The target is a DUF1844 domain-containing protein from a Gammaproteobacteria bacterium. The site is a largely helical surface, together with a loop near the protein's N-terminus.

Target sequence: MSDEFQLSQQLFEDVKDAIQKHDSRARDDIIAAQYMAALIGLALAQQHMAPPKKRELLDQLGGFAGHVLNEVEQQQMPPPPAQDAFGVWRPGDA

The binder is a nanobody, which starts as: QVQLQESGGGLVQAGGSLRLSCAVSGINGSIGNVYWYRQAPGKQRELVAIILYKDLKAYADSAKGRFTISRDNTKNTVYLQMDNLKPEDTAVYYCNAPSRGRQYWGQGTQVTVSS

Predicted starting complex, target first:
Amino acid sequence: MSDEFQLSQQLFEDVKDAIQKHDSRARDDIIAAQYMAALIGLALAQQHMAPPKKRELLDQLGGFAGHVLNEVEQQQMPPPPAQDAFGVWRPGDA
Amino acid sequence: QVQLQESGGGLVQAGGSLRLSCAVSGINGSIGNVYWYRQAPGKQRELVAIILYKDLKAYADSAKGRFTISRDNTKNTVYLQMDNLKPEDTAVYYCNAPSRGRQYWGQGTQVTVSS
Repeated sequence: MSDEFQLSQQLFEDVKDAIQKHDSRARDDIIAAQYMAALIGLALAQQHMAPPKKRELLDQLGGFAGHVLNEVEQQQMPPPPAQDAFGVWRPGDA
Repeated sequence: QVQLQESGGGLVQAGGSLRLSCAVSGINGSIGNVYWYRQAPGKQRELVAIILYKDLKAYADSAKGRFTISRDNTKNTVYLQMDNLKPEDTAVYYCNAPSRGRQYWGQGTQVTVSS
């Protein structure tokens, strides 16, 4: 099966909807993002690996989130990005 | 200290292939996420390919179908296989890896594709 990372606007909306069912204040996207960050911490805490490995993975995830932020911002500078421009980390050319 | 060293660049005719390597040293255990970027003269640095946890991968549109990222954790090395090269692929290629809250970059390797 494909080993390609799959990101879409629909996935983002589905995750926000699930969080909003838990706490309607997550209509604010920053509050939703706080829930997402907390869930990352929970997922890592449940892993059967040494604490330094969990912290390294947390750093990796933070770096990846920063990468996504930068890529989206870069695409928005000249034209609006296509809704599925992030399908599998498929950045438009700068 | 984390250090990255690219190698494998060179001069190749259009339609040819090259395999770039990014050797990572100074880490505890296996390498994490690795990003390949390139920068052509007069252009902004652009992402080419990413390898993530459990070898999930992503490619820029310009690379998809022609480039393949992979890794060998026993050698702490990430590879970028570049096939069907085009003159537009001419650039300095850099690997990048985050570790312990920092971003580490290699010095780059030149790829030149002649028509």

Residues are numbered sequentially along each chain, not by an antibody scheme. All structures and outcomes here come from a structural model, so they are plausible predictions that no experiment has checked.

At the start, the binder's CDR2 meets the target's Asp3, Phe5, Leu57 and Phe64, while CDR1, CDR3 and the framework contact the target's helix from Asp59 to His67. Each round applies swaps to the baseline, the best design so far.

Round 1 tries Y59Q+Q103S, and predicted affinity falls sharply. In the baseline, CDR2's Tyr59 only grazes the target's Glu4, and CDR3's Gln103 has no stable contact. The variant cannot be placed reliably on the target, a result these sparse contacts do not explain.

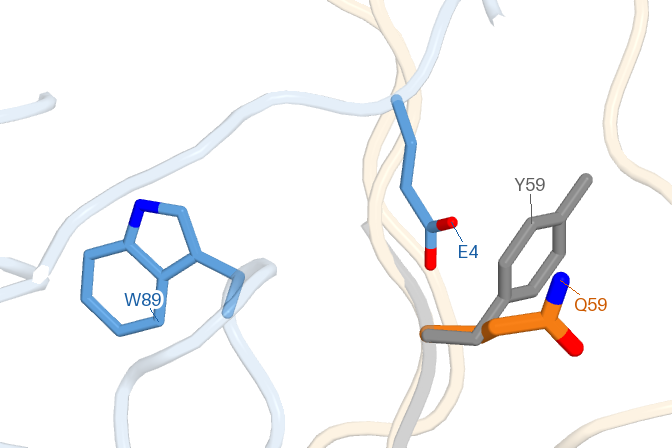
Y59Q overlaid on the baseline pose near target Glu4 and Trp89, with the old side chain gray, the new one orange and target residues blue. Throughout, dashed lines are the polar contacts of just the one model drawn; some don't hold up in repeat predictions, and the text doesn't count them.

In round 2, Y53F+K57R+Y59I underperforms in silico. The binder's Lys57 pairs its backbone with the target's Asp3 and Phe5 and forms a salt bridge to that aspartate, while its Tyr53 rests on target Leu57. Arginine keeps the charge and phenylalanine the ring, yet the three CDR2 swaps together leave the binding geometry uncertain.

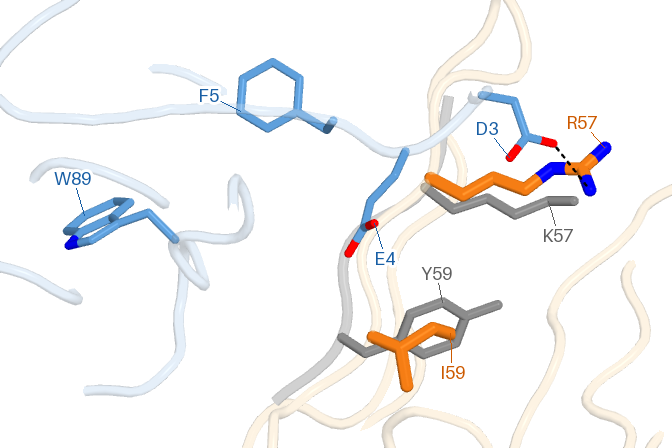
K57R and Y59I beside target Asp3, Glu4, Phe5 and Trp89.

G32N+A58V, in round 3, is predicted to be harmful. CDR1's Asn32 hydrogen-bonds to target Gln60, which glycine only brushed, and CDR2's Val58 gains contact with target Phe5. However, the binder shifts, and its Pro98 loses a backbone hydrogen bond to the same glutamine. New contacts need not add up to a better interface.

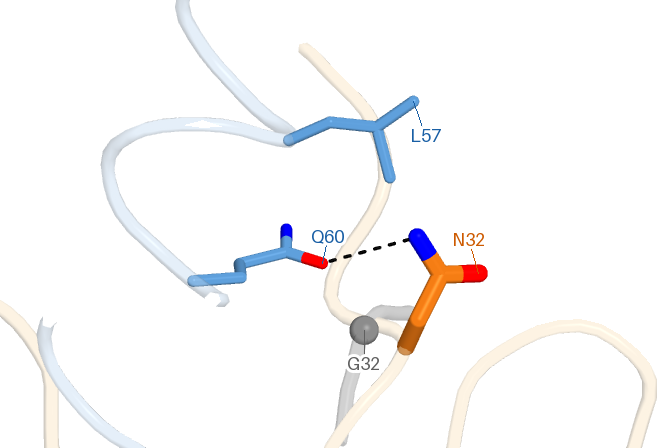
G32N near target Leu57 and Gln60, with the old binder overlaid on the new pose.

Round 4's A58I+R100S is predicted to be harmless but no help, so the baseline stays. The binder's Ile58 reaches target Phe5 and Phe64, and its Ser100 bonds through the backbone to target Asp59, as arginine did. The binder also moves, losing hydrogen bonds from its Asn33, Pro98 and Gly101, which may offset the added packing.

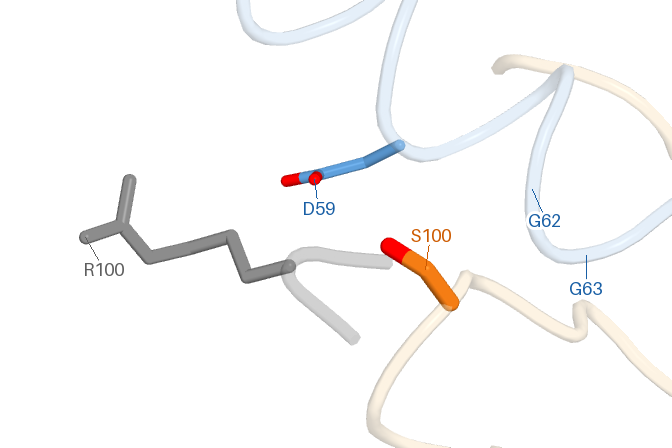
R100S near target Asp59, Gly62 and Gly63, with the old binder overlaid on the new pose.

With G32L+Y35K+D55T in round 5, predicted affinity falls steeply. CDR1's Tyr35 lies against the rings of target Phe64 and His67. Replacing it with a flexible, charged lysine may be why no dependable pose emerges, although the other swaps, both at lightly touching positions, could contribute.

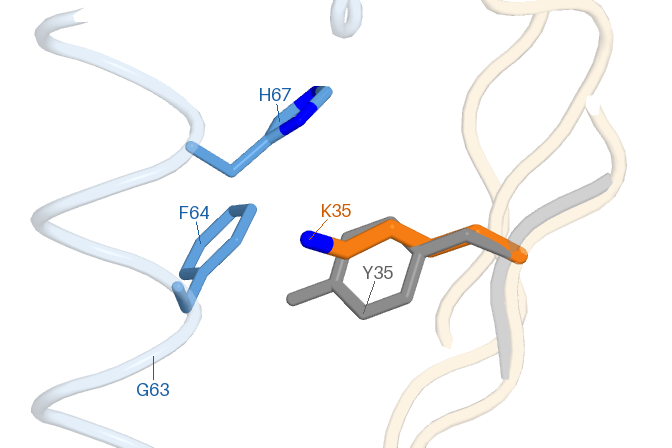
Y35K overlaid on the baseline pose beside target Gly63, Phe64 and His67.

Round 6, L52D+K57D, underperforms badly in silico. The binder's Leu52 normally covers target Phe5 and Phe64, and its Lys57 pairs with target Asp3. The variant has no clear placement, plausibly because one new carboxylate would face oily rings and the other a like charge.

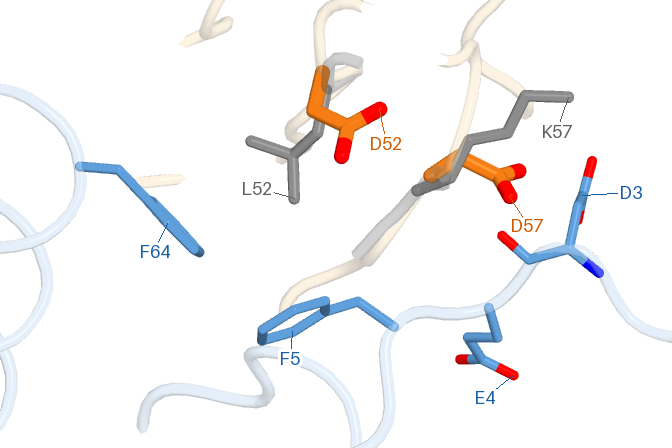
L52D and K57D overlaid on the baseline pose with target Asp3, Glu4, Phe5 and Phe64.

In round 7, Y53E+L56F is predicted to be very harmful. The binder's Tyr53 and Leu56 lean on target Leu57 and Asp3, respectively. Glutamate is a poor partner for leucine, and phenylalanine adds bulk by the loop, but without a trustworthy pose either explanation is tentative.

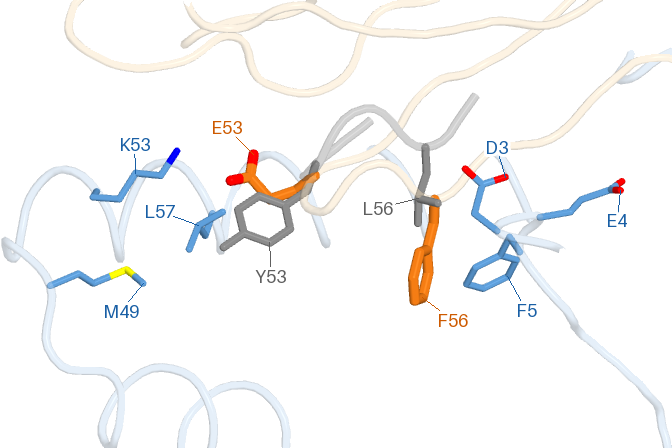
Y53E and L56F with target Asp3, Glu4, Phe5, Met49, Lys53 and Leu57.

Round 8 brings V34I+P98K, and predicted affinity rises. In CDR3, proline's backbone bond to target Gln60 gives way to lysine packing against target Gly63 and His67. Glycine leaves room on a helix surface, which a long side chain may fill. The binder shifts, its Ser30 and Ser99 bonding to target Lys53 and Asp59 as its Gly101 lets go. Binder Ile34 makes no steady contact but could act indirectly. Both swaps enter the baseline.

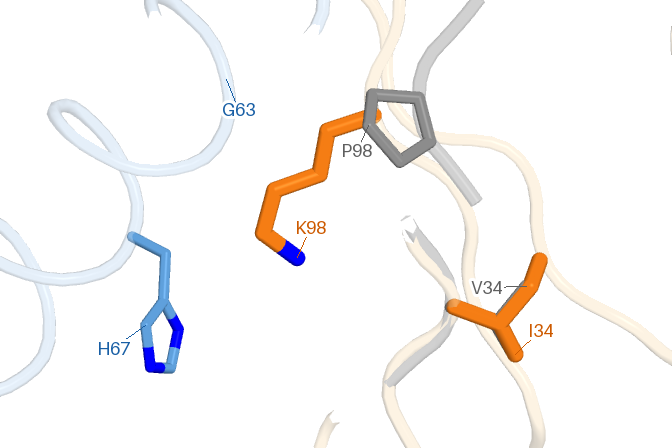
V34I and P98K with target Gly63 and His67, the old binder overlaid on the new pose.

G32E+L56F underperforms the new baseline in silico in round 9. The binder's Glu32 gains a salt bridge to target Lys53 and contacts with target Leu57 and Gln60. Meanwhile its Phe56 only skims the loop where leucine packed, and CDR3 loses hydrogen bonds to target Asp59 as the pose changes. The losses appear to outweigh the gains.

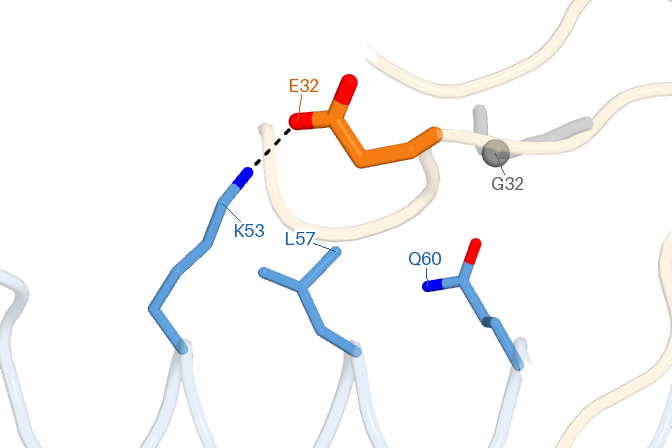
G32E beside target Lys53, Leu57 and Gln60.

Round 10 tests L52W+Y59H, which is predicted to be strongly harmful. The variant finds no convincing pose. Tryptophan is hydrophobic, like the binder's Leu52, but may be too large for the space against target Phe5 and Phe64. The effect of Y59H cannot be separated out.

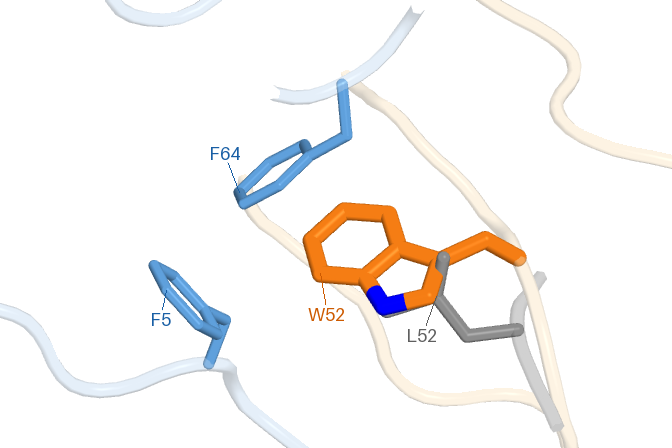
L52W next to target Phe5 and Phe64.

In round 11, N33M+A58M+S99G outperforms the baseline in silico. The binder's Met33 keeps the backbone bond to target Gln60 and adds packing there and on target Leu61. Its Met58 settles against target Phe5 and Phe64, where alanine made little contact, suggesting that long, flexible hydrophobic chains suit both spots.

Binder Gly99 gives up serine's bond to target Asp59. In the shifted pose, CDR1 gains contacts with target Glu56, while the binder's Ser30 and Tyr53 release target Lys53 and Leu57. All three swaps are carried forward.

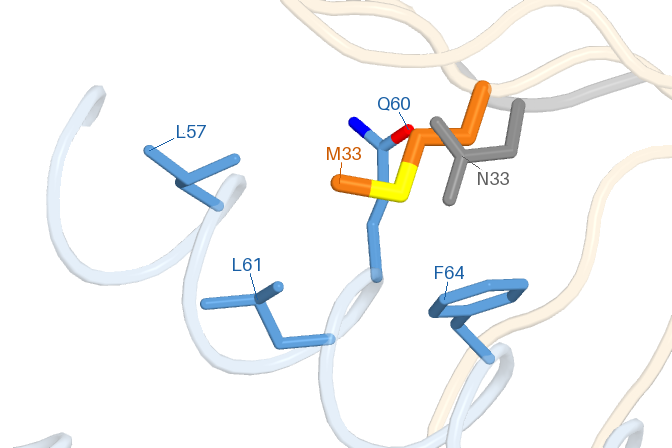
N33M among target Leu57, Gln60, Leu61 and Phe64.

Round 12 applies I31V+Y53R+G99R, and predicted affinity falls a long way. Both arginines find partners, binder Arg53 at target Leu57 and Gln60, and binder Arg99 in a salt bridge with target Glu56. But CDR1's shorter Val31 loses isoleucine's packing on target Lys53 and Glu56, and its neighbors Ile27, Asn28 and Met33 also lose contacts. A loosened CDR1 is a likely cause.

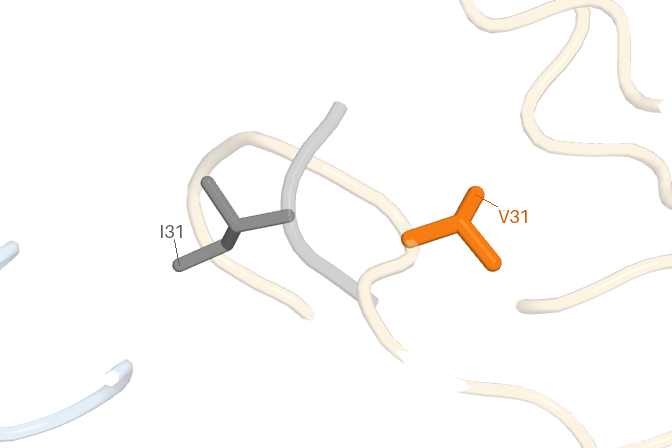
I31V with the old binder overlaid on the new pose and no target residue near enough to draw.

D55F+L56V, in round 13, is predicted to be highly harmful. The binder's Leu56 now rests on target Asp3 and Phe5, while its Asp55 hardly reaches that loop. Valine may be too short to keep this packing, though the variant's position is too uncertain to tell.

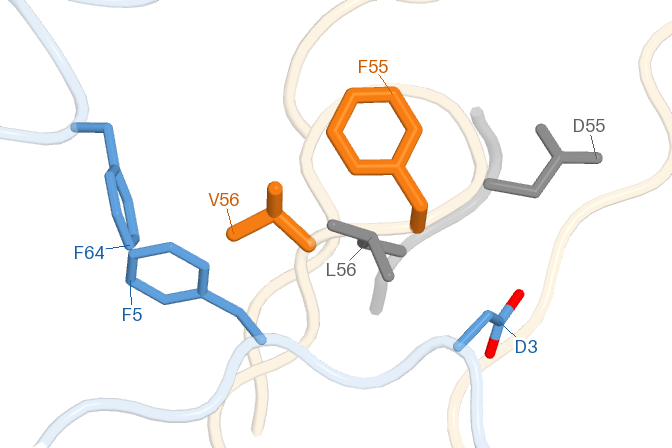
D55F and L56V near target Asp3, Phe5 and Phe64.

Round 14's L52N+L56D underperforms by a wide margin in silico. Both binder leucines touch target Phe5, and with polar replacements no reliable complex is modelled. The swaps probably strip hydrophobic cover from that ring while bringing a negative charge close to target Asp3.

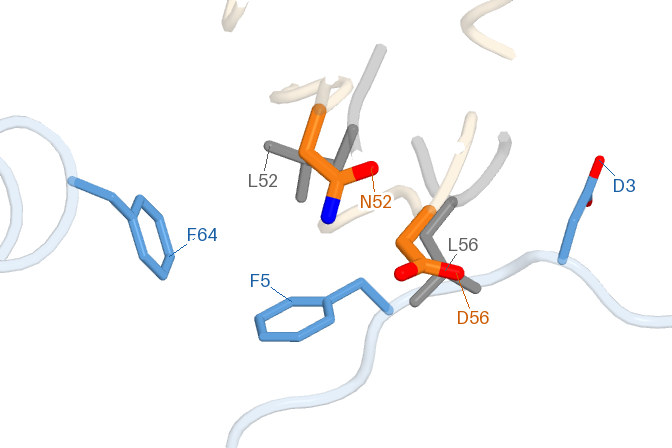
L52N and L56D near target Asp3, Phe5 and Phe64.

With N28D+M58A+K98G in round 15, predicted affinity falls. Shortening binder residue 58 removes most contact with target Phe5 and Phe64, and shortening 98 does the same at target Gly63 and His67. CDR1's Asp28 keeps asparagine's backbone bond to target Glu56 but puts like charges close together. Lost packing and repulsion could both matter.

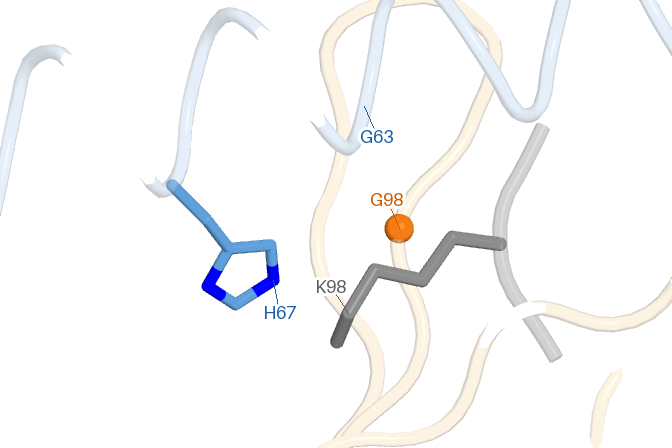
K98G beside target Gly63 and His67.

In round 16, N28D+R100S is predicted to be helpful. This time the binder's Asp28 forms a salt bridge with target Lys53, to which its Ser30 also bonds again. Binder Ser100 trades arginine's salt bridge with target Asp59 for a set of hydrogen bonds to that residue's backbone and side chain. Each swap has appeared in a variant that brought no gain, so context seems important. Both join the baseline.

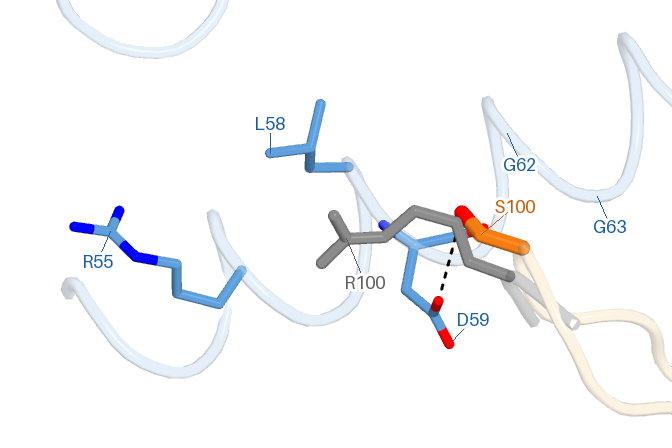
R100S with target Arg55, Leu58, Asp59, Gly62 and Gly63.

L52Q+K98R underperforms severely in silico in round 17. The binder's Arg98 lies on target Gly63 and His67 as lysine did, but its Gln52 scarcely meets target Phe5 and Phe64, and its Leu56 also slips off the former. This points to the loss of leucine as the likelier cause.

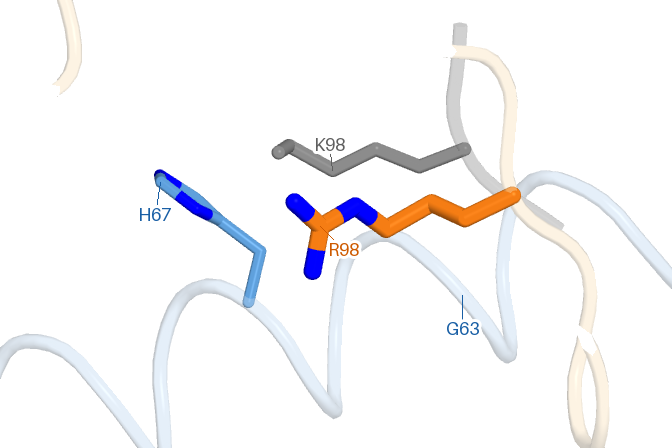
K98R beside target Gly63 and His67.

Round 18 makes Y53G+S100A, and predicted affinity falls greatly. Alanine lacks the hydroxyl that binder Ser100 offers to target Asp59. The binder's Tyr53 only brushes target Met49, but glycine there might make CDR2 too flexible. With no well-defined pose, both ideas remain inferences.

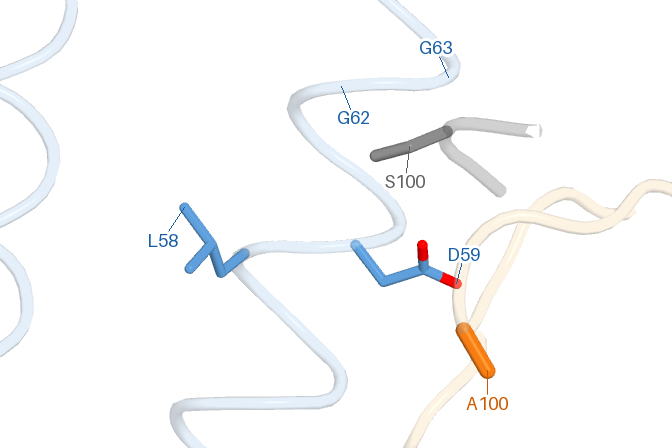
S100A overlaid on the baseline pose near target Leu58, Asp59, Gly62 and Gly63.

The best design overall comes from round 16. It carries N28D+N33M+V34I+A58M+P98K+S99G+R100S, far outperforms the start in silico, and has a confidently modelled interface.

Final sequence: QVQLQESGGGLVQAGGSLRLSCAVSGIDGSIGMIYWYRQAPGKQRELVAIILYKDLKMYADSAKGRFTISRDNTKNTVYLQMDNLKPEDTAVYYCNAKGSGRQYWGQGTQVTVSS

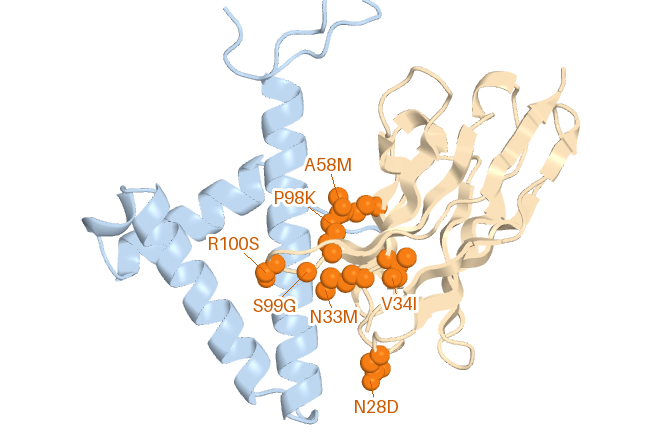
The final complex, with the target pale blue, the binder pale orange and side chains that differ from the start as orange spheres.

The predictions favor a binder that covers the target's Phe5 and Phe64 with aliphatic side chains, here Leu52, Leu56 and Met58, while its Lys57 holds the target's loop through backbone pairing and a salt bridge to Asp3. Along the helix, they favor binder Met33 against target Gln60 and Leu61, and binder Ile31 against target Lys53, Glu56 and Leu57. A long side chain at binder position 98 spans target Gly63 and His67, with the binder's Tyr35, Leu47 and Ile50 also packed around the histidine. Polar partners complete the interface: binder Asp28 and Ser30 for target Lys53, and binder Ser100 for target Asp59.

Because the swaps come in groups, the lesson at any one position is an inference. Still, the predictions argue against polar or oversized replacements for the binder's Leu52 and Leu56, acids facing the target's acidic loop, shorter side chains at binder positions 31, 56, 58 and 98, and replacing the binder's Gly32, Tyr35, Tyr53 or Tyr59, even where their direct contacts look slight.